This site on the target is a problem of charge and exposed backbone. Arginines at positions 39, 66, 72, 74 and 76 crowd a strand edge and its neighbouring loops, with small greasy patches at Leu9, Ala70 and Ile73 between them. A binder has to answer the positive charge, cover the apolar patches and satisfy the polar backbone. The target is the energy transducer TonB from Fretibacterium sp. OH1220_COT-178, possibly a single domain of it. All structures and binding outcomes described here are computed, and none has been measured.

Target sequence: MDVGTLKILSKTPPEYPLFSRRRREEGKLTILITIESGRVVDAVVENGSGHARLDEAALKAVRTWRFDHAGRIRARVPVSFRLER

The binder is an antibody Fv, with heavy chain HC and light chain LC, each numbered sequentially from its first residue.

Starting binder: VH: DVQLQESGPSLVKPSQTLSLTCSVTGDSITSEFWSWIRKFPGNRLEYMGYVSFNGGTKYNPSLKSRISITRDTSKNQYYLDLNSVTTEDTATYYCANGSLKYWGQGTLVTVSA VL: DIVLTQSPATLSVTPGNSVSLSCRASQSVRENLHWYQQKSHESPRLLIKYASESVSGIPSRFSGSGSGTDFTLSINSVETEDFGMYFCQQSQSWPLTFGGGTKLEIK

In silico complex, binder last:
Amino acid sequence: MDVGTLKILSKTPPEYPLFSRRRREEGKLTILITIESGRVVDAVVENGSGHARLDEAALKAVRTWRFDHAGRIRARVPVSFRLER
Amino acid sequence: DVQLQESGPSLVKPSQTLSLTCSVTGDSITSEFWSWIRKFPGNRLEYMGYVSFNGGTKYNPSLKSRISITRDTSKNQYYLDLNSVTTEDTATYYCANGSLKYWGQGTLVTVSA
Amino acid sequence: DIVLTQSPATLSVTPGNSVSLSCRASQSVRENLHWYQQKSHESPRLLIKYASESVSGIPSRFSGSGSGTDFTLSINSVETEDFGMYFCQQSQSWPLTFGGGTKLEIK
């Protein structure tokens, strides 16, 4: 399931790691999240960005999200890290 | 651990409101999703609706106009009100958390004149 | 609503034999399909989550397979304690729905 069909009740965007900005690391990843009673109870990188710090920043953020979904469901979250300038 | 217990009348007359209470111990009512499920004679299960950790509700469209789920955070309880019941509402009613990990033992409610 | 159709409605089995129970969804639920057991006078008990994942405390003779629309619960070497009702349940789409159940009974 694509996470875009789920209503998010609270969300903190991933924080771009300072080290990654300095090294100009960019990429896209997909996180497989397990949601139970609106909480993220598990999150794993399914397709990584190629950069561990970006993947960890995404995991850290996604684990804090809350959803308007009763029950237990697995969904996929795309995350993109892109530098401007 | 989390425990849920249903309480309320076992017999309700047609056209009345069926009202049930679920008492929750071992967790705060505001930390979780809480749901009502019923099982009809013949073993058909129906997910009736829930109240979320922030007090928002969502109801099965089949019941939307007749169902209300509320909570009292000071008593750590949540409630089912089902209006205008008919004999077709005879069922065993369960409270459960949203993910259906923790269930009450169920209470049979018979709707009969 | 996503309709879950379980077959057979009743399955008679001699203890020691293995059985498979079917659940078919009217549209894809991906892996968001779960199996519950309910014995007489008890609340439902989660057996298998996410189509195929084991649940702590559930005997290993229970296993699940499938994705999308076709799912199977398998019970290897059925024991007398396994008789009762089995329900599949989907969490992909609101409202959450259950299958009609399969009654597992002694032959």

In the starting model, HC covers the 37–39 and 66–70 regions, while LC lies along Arg72 to Arg76. Each candidate below carries one edit to the running best, which at first is the starting binder.

## Asparagine at HC position 99

The edit is asparagine in place of Ser99 in CDR-H3 of HC. The serine's backbone hydrogen-bonds to target Ser37 and Arg72. This edit is predicted to render the binder about as potent as the running best, which stays unchanged. Asn99 keeps both backbone bonds, adds a backbone-to-backbone bond with target Ala70 and packs against Arg72. The contacts do not explain why these additions bring no predicted gain.

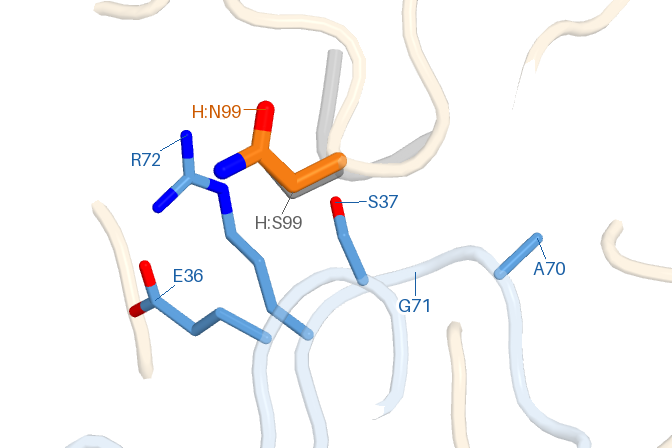
Asparagine in place of HC Ser99, with the old side chain in gray, the new one in orange and target residues, including Ser37, Ala70 and Arg72, in blue. These views use one predicted model apiece and draw its polar contacts as dashes; a bond that most other predictions lack is treated as absent in the text.

## Tyrosine at HC position 33

The edit is tyrosine in place of Phe33 in CDR-H1 of HC. The phenylalanine packs against target Ser37, Gly38, Asp68, His69 and Ala70. Under this edit, predicted affinity for the target goes down, and the running best stands. Tyr33 retains most of that packing but loses Asp68, while its side chain gains a hydrogen bond to the backbone of Phe67. The likely reason is that the added hydroxyl makes the ring more polar in a spot that favours a purely apolar one.

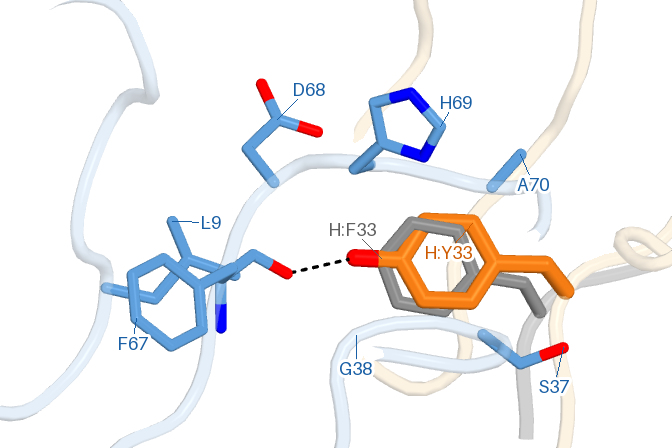
Tyrosine in place of HC Phe33, beside target Ser37, Phe67, Asp68, His69 and Ala70.

## Histidine at HC position 99

The edit is histidine in place of Ser99, the CDR-H3 residue whose backbone bonds to target Ser37 and Arg72. The variant is predicted to be strongly affinity-lowering and is not adopted. His99 packs against Ser37 and hydrogen-bonds to it, but the link to Arg72 is gone and the modelled pose shifts. HC Glu32 loses its bond to Ser37, and HC Phe33 loses its packing on Ser37 and Gly38. Histidine's bulk probably does not fit where the small serine sat.

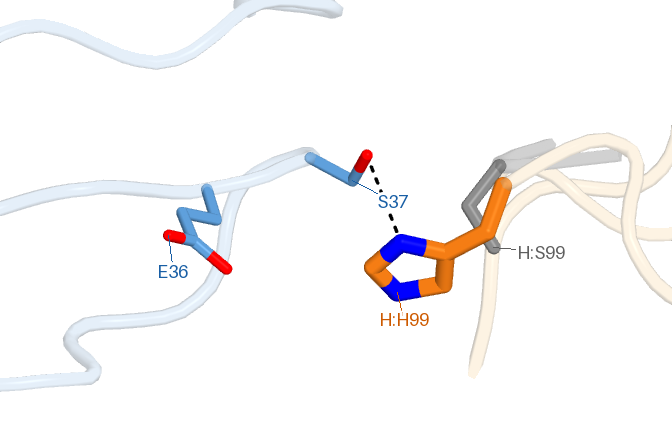
Histidine in place of HC Ser99, with the old binder laid onto the new pose near target Glu36 and Ser37.

## Asparagine at HC position 33

The edit is asparagine in place of Phe33, the aromatic CDR-H1 residue that packs across target Ser37, Gly38, Asp68, His69 and Ala70. With asparagine in place, the binder is predicted to underperform the running best, which is kept. Asn33 packs only against Ser37, and its side chain hydrogen-bonds to the backbone of His69. HC Glu32 and LC Leu96 pick up some packing nearby. A small polar side chain probably cannot replace the apolar surface of the lost ring.

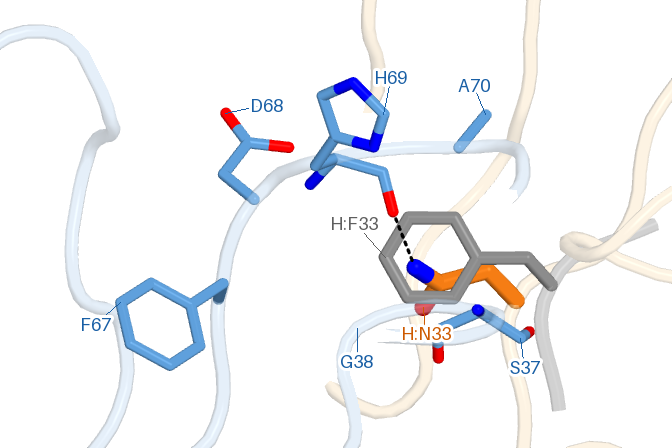
Asparagine in place of HC Phe33, beside target Ser37, Gly38, Asp68, His69 and Ala70.

## Arginine at LC position 91

The edit is arginine in place of Ser91 in CDR-L3 of LC. The serine's backbone bonds to target His69, and its side chain bonds to the backbone of Arg72. This edit is expected to render the binder less potent than the running best, which remains in place. Arg91 instead reaches Ala70 and Gly71, and the modelled pose shifts. On HC, Glu32 and Ser99 both lose their bonds to target Ser37. A likely reason is that a long, positively charged side chain suits neither the space left by serine nor an arginine-rich surface.

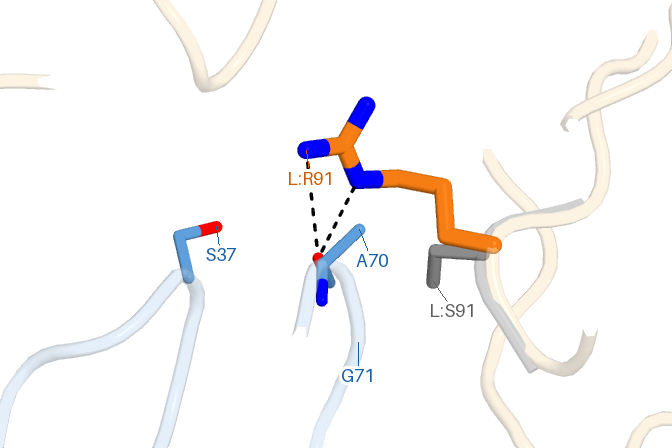
Arginine in place of LC Ser91, with the old binder laid onto the new pose near target Ser37, Ala70 and Gly71.

## Serine at LC position 50

The edit is serine in place of Tyr50 in CDR-L2 of LC. The tyrosine packs against target Thr34, Arg72, Ile73 and Arg74, and its side chain hydrogen-bonds to the backbone of Ile73. Under this edit, modelled affinity goes down, and the running best does not change. Ser50 keeps only a hydrogen bond to Arg72. New contacts from HC Phe53 and Ser99 do not appear to compensate. The loss probably reflects the broad aromatic surface that serine is too small to supply.

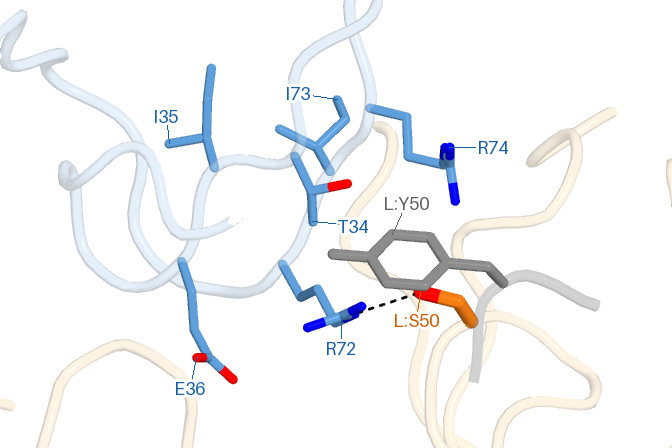
Serine in place of LC Tyr50, beside target Thr34, Glu36, Arg72, Ile73 and Arg74.

## Phenylalanine at LC position 53

The edit is phenylalanine in place of Glu53 in CDR-L2 of LC, where the glutamate forms a salt bridge with target Arg74. The variant is predicted to be affinity-lowering and is set aside. Phe53 still packs against Arg74, but without a charge to pair with it. LC Tyr50 also loses its bond to the backbone of Ile73. The lost salt bridge is the likeliest cause, since packing on an arginine does not neutralise it.

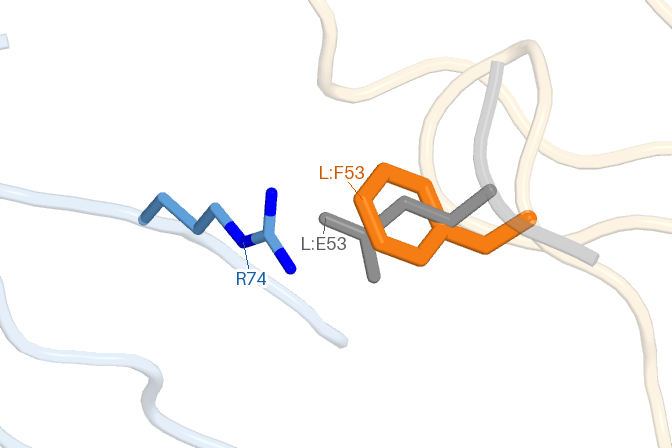
Phenylalanine in place of LC Glu53, beside target Arg74.

## Arginine at HC position 31

The edit is arginine in place of Ser31 in CDR-H1 of HC, a residue that touches the target through a backbone hydrogen bond to Arg39. With arginine in place, the binder is predicted to match the running best, which is retained. The backbone bond persists, and the new side chain makes no listed contact of its own. Because the contact comes from the backbone, the side chain probably matters little here.

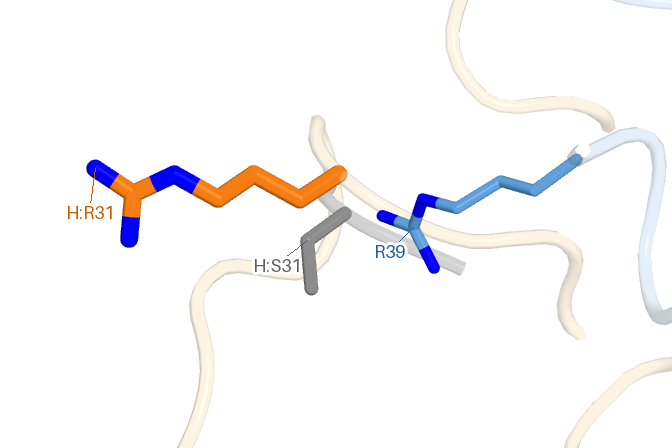
Arginine in place of HC Ser31, beside target Arg39.

## Lysine at LC position 32

The edit is lysine in place of Asn32 in CDR-L1 of LC. The asparagine packs against target Ile73, and its side chain hydrogen-bonds to the backbone of Arg74. This edit is predicted to render the binder much less potent than the running best, which is left as it was. The model does not settle on a reliable placement, so no new contacts can be read. Repulsion between lysine and the nearby arginines is a plausible reason.

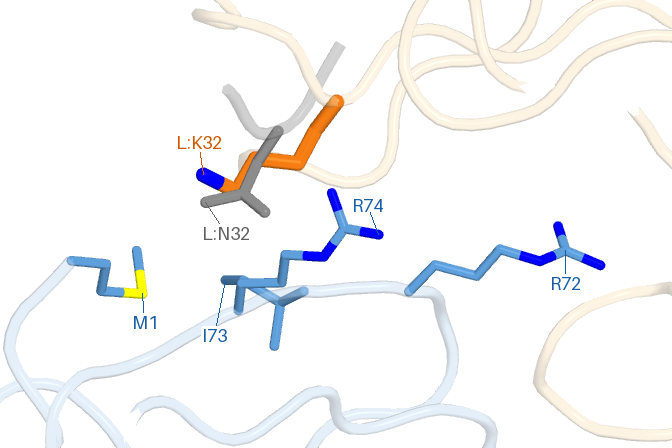
Lysine in place of LC Asn32, near target Met1, Arg72, Ile73 and Arg74.

## Asparagine at HC position 52

The edit is asparagine in place of Ser52 in CDR-H2 of HC, a serine with no steady contact to the target. Under this edit, predicted affinity goes up, and Asn52 is carried forward in the running best. The new side chain packs against target Leu9 and hydrogen-bonds to Asp68. Around it, HC Phe33 also reaches Leu9, Tyr50 packs on Asp68 and Phe53 packs on Gly38, while LC Glu31 loses its packing on Arg74. The gain probably comes from a longer polar side chain that can reach Asp68 where serine did not.

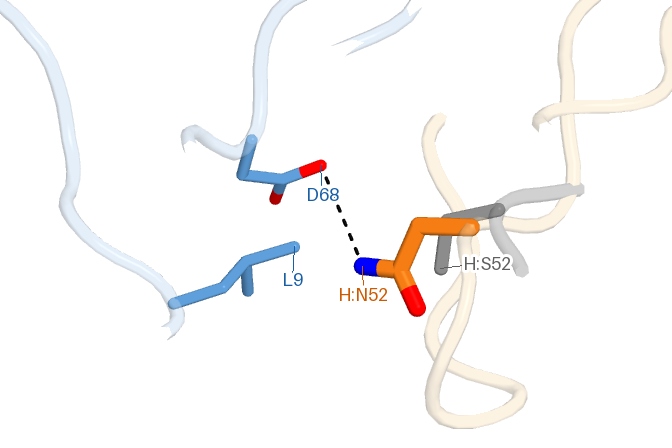
Asparagine in place of HC Ser52, beside target Leu9 and Asp68.

## Tyrosine at LC position 32

The edit is tyrosine in place of Asn32, the CDR-L1 residue that packs against target Ile73 and bonds through its side chain to the backbone of Arg74. The variant is predicted to be affinity-enhancing, and Tyr32 joins HC Asn52 in the running best. Tyr32 keeps both interactions and adds packing on Arg74. LC Tyr36 gains a hydrogen bond to Arg72, LC His34 loses its bond to that residue's backbone, and two like-charge approaches, from LC Arg30 and Lys49, disappear. The likely benefit is a larger, uncharged aromatic surface that still offers a polar group.

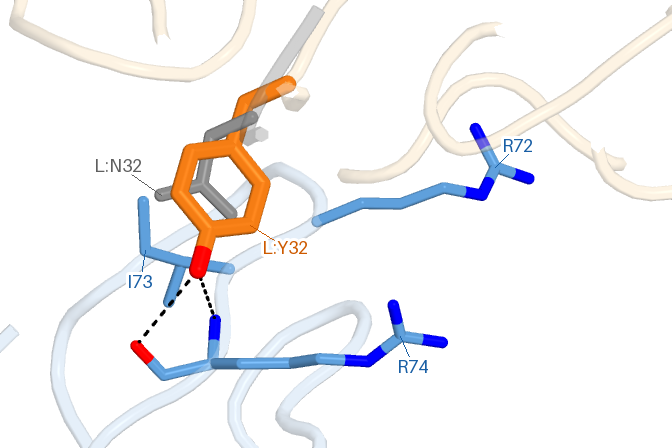
Tyrosine in place of LC Asn32, beside target Arg72, Ile73 and Arg74.

## Proline at HC position 98

The edit is proline in place of Gly98 in CDR-H3 of HC, where the glycine's backbone hydrogen-bonds to target Ser37. With proline in place, the binder is expected to fall far short of the running best, which is kept. Pro98 packs against Ser37 and Ala70, but the backbone bond is gone, as is the bond from HC Glu32 to Ser37. Proline's rigid ring probably does not suit a loop position held by flexible glycine.

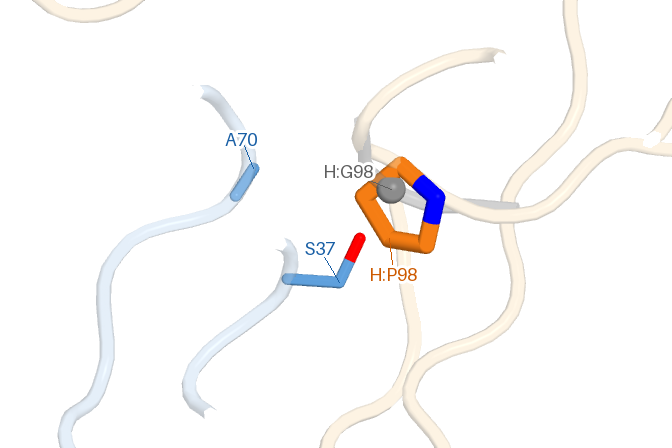
Proline in place of HC Gly98, beside target Ser37 and Ala70.

## Methionine at HC position 32

The edit is methionine in place of Glu32 in CDR-H1 of HC. The glutamate hydrogen-bonds to target Ser37 and forms a salt bridge with Arg39. This edit is predicted to render the binder far less potent than the running best, which is unchanged. The computed placement is too uncertain to assign contacts to Met32. An uncharged side chain cannot pair with Arg39, which probably accounts for at least part of the loss.

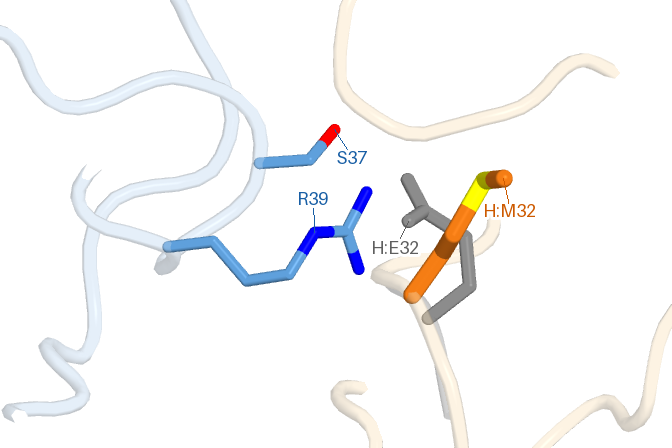
Methionine in place of HC Glu32, with the variant laid onto the earlier design's pose near target Ser37 and Arg39.

## Serine at HC position 32

The edit is serine in place of Glu32, the residue that bonds to target Ser37 and pairs with Arg39. Under this edit, predicted affinity goes down, and the running best keeps its glutamate. Ser32 makes only marginal contact with Ser37 and none with Arg39, although LC Leu46 gains packing on Arg72. Serine is polar but short and uncharged, so the missing salt bridge is again the likely reason.

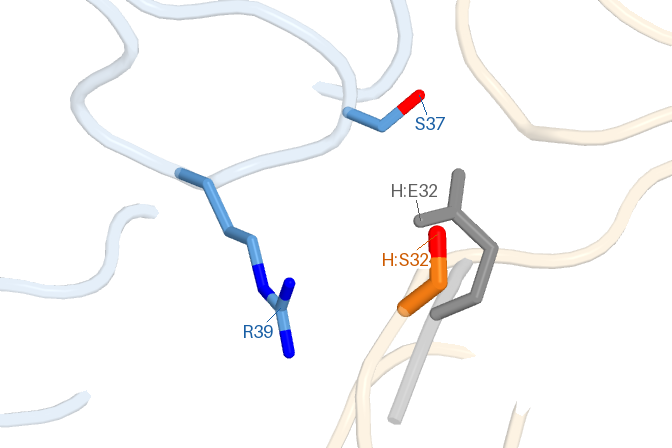
Serine in place of HC Glu32, beside target Ser37 and Arg39.

## Glutamate at HC position 31

The edit is glutamate in place of Ser31, whose backbone hydrogen-bonds to target Arg39. The variant is predicted to be affinity-preserving, and the running best is not replaced. Glu31 keeps the backbone bond and adds a salt bridge with Arg66. The contacts do not show why this extra pairing brings no predicted gain; it may be too exposed to count for much.

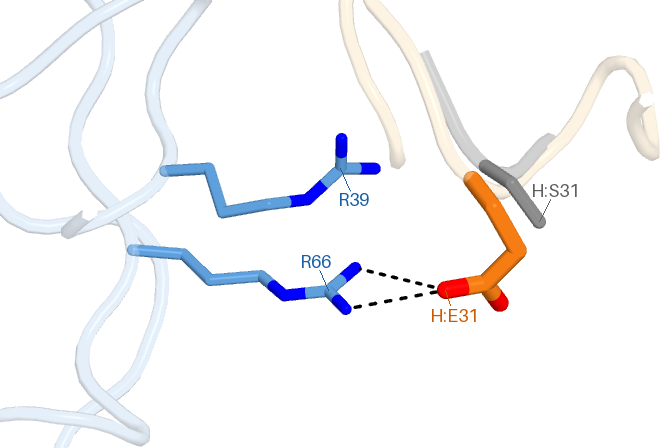
Glutamate in place of HC Ser31, beside target Arg39 and Arg66.

## The overall best and what the site wants

The overall best is the starting binder with two edits, asparagine in place of HC Ser52 and tyrosine in place of LC Asn32. It is predicted to bind far more strongly than the starting binder.

Final binder: VH: DVQLQESGPSLVKPSQTLSLTCSVTGDSITSEFWSWIRKFPGNRLEYMGYVNFNGGTKYNPSLKSRISITRDTSKNQYYLDLNSVTTEDTATYYCANGSLKYWGQGTLVTVSA VL: DIVLTQSPATLSVTPGNSVSLSCRASQSVREYLHWYQQKSHESPRLLIKYASESVSGIPSRFSGSGSGTDFTLSINSVETEDFGMYFCQQSQSWPLTFGGGTKLEIK

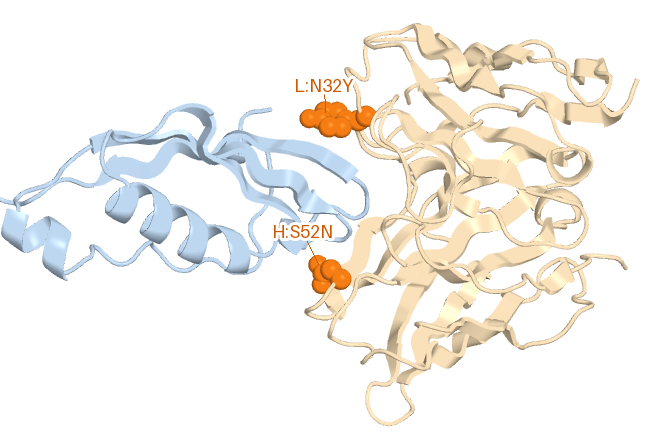
The whole final complex, with the target in pale blue, the binder in pale orange and the side chains that differ from the start as orange spheres.

The predictions favor a binder that meets this target's arginines with negative charge at the right places. HC Glu32, facing Arg39, and LC Glu53, facing Arg74, both look worth keeping, since every uncharged replacement tried there is predicted to weaken binding. Added charge is no guarantee, however: at HC position 31, arginine and glutamate both score level with serine, so that side chain seems free to vary.

Aromatic surface is the second need. HC position 33 favors phenylalanine over tyrosine or asparagine, and LC position 50 favors tyrosine over serine. At LC position 32, tyrosine is predicted to beat asparagine, while lysine does badly. HC position 52 favors asparagine, which can reach Asp68.

CDR-H3 calls for compact residues whose backbone can bond to the target. Glycine is preferred to proline at HC position 98, and at position 99 serine or asparagine is preferred to histidine. LC position 91 likewise favors serine over arginine. The things to avoid are positive charge at LC positions 32 and 91, bulk or rigidity in the tight CDR-H3 loop, and the loss of either acidic partner. Each of these lessons rests on only a few substitutions and remains a prediction.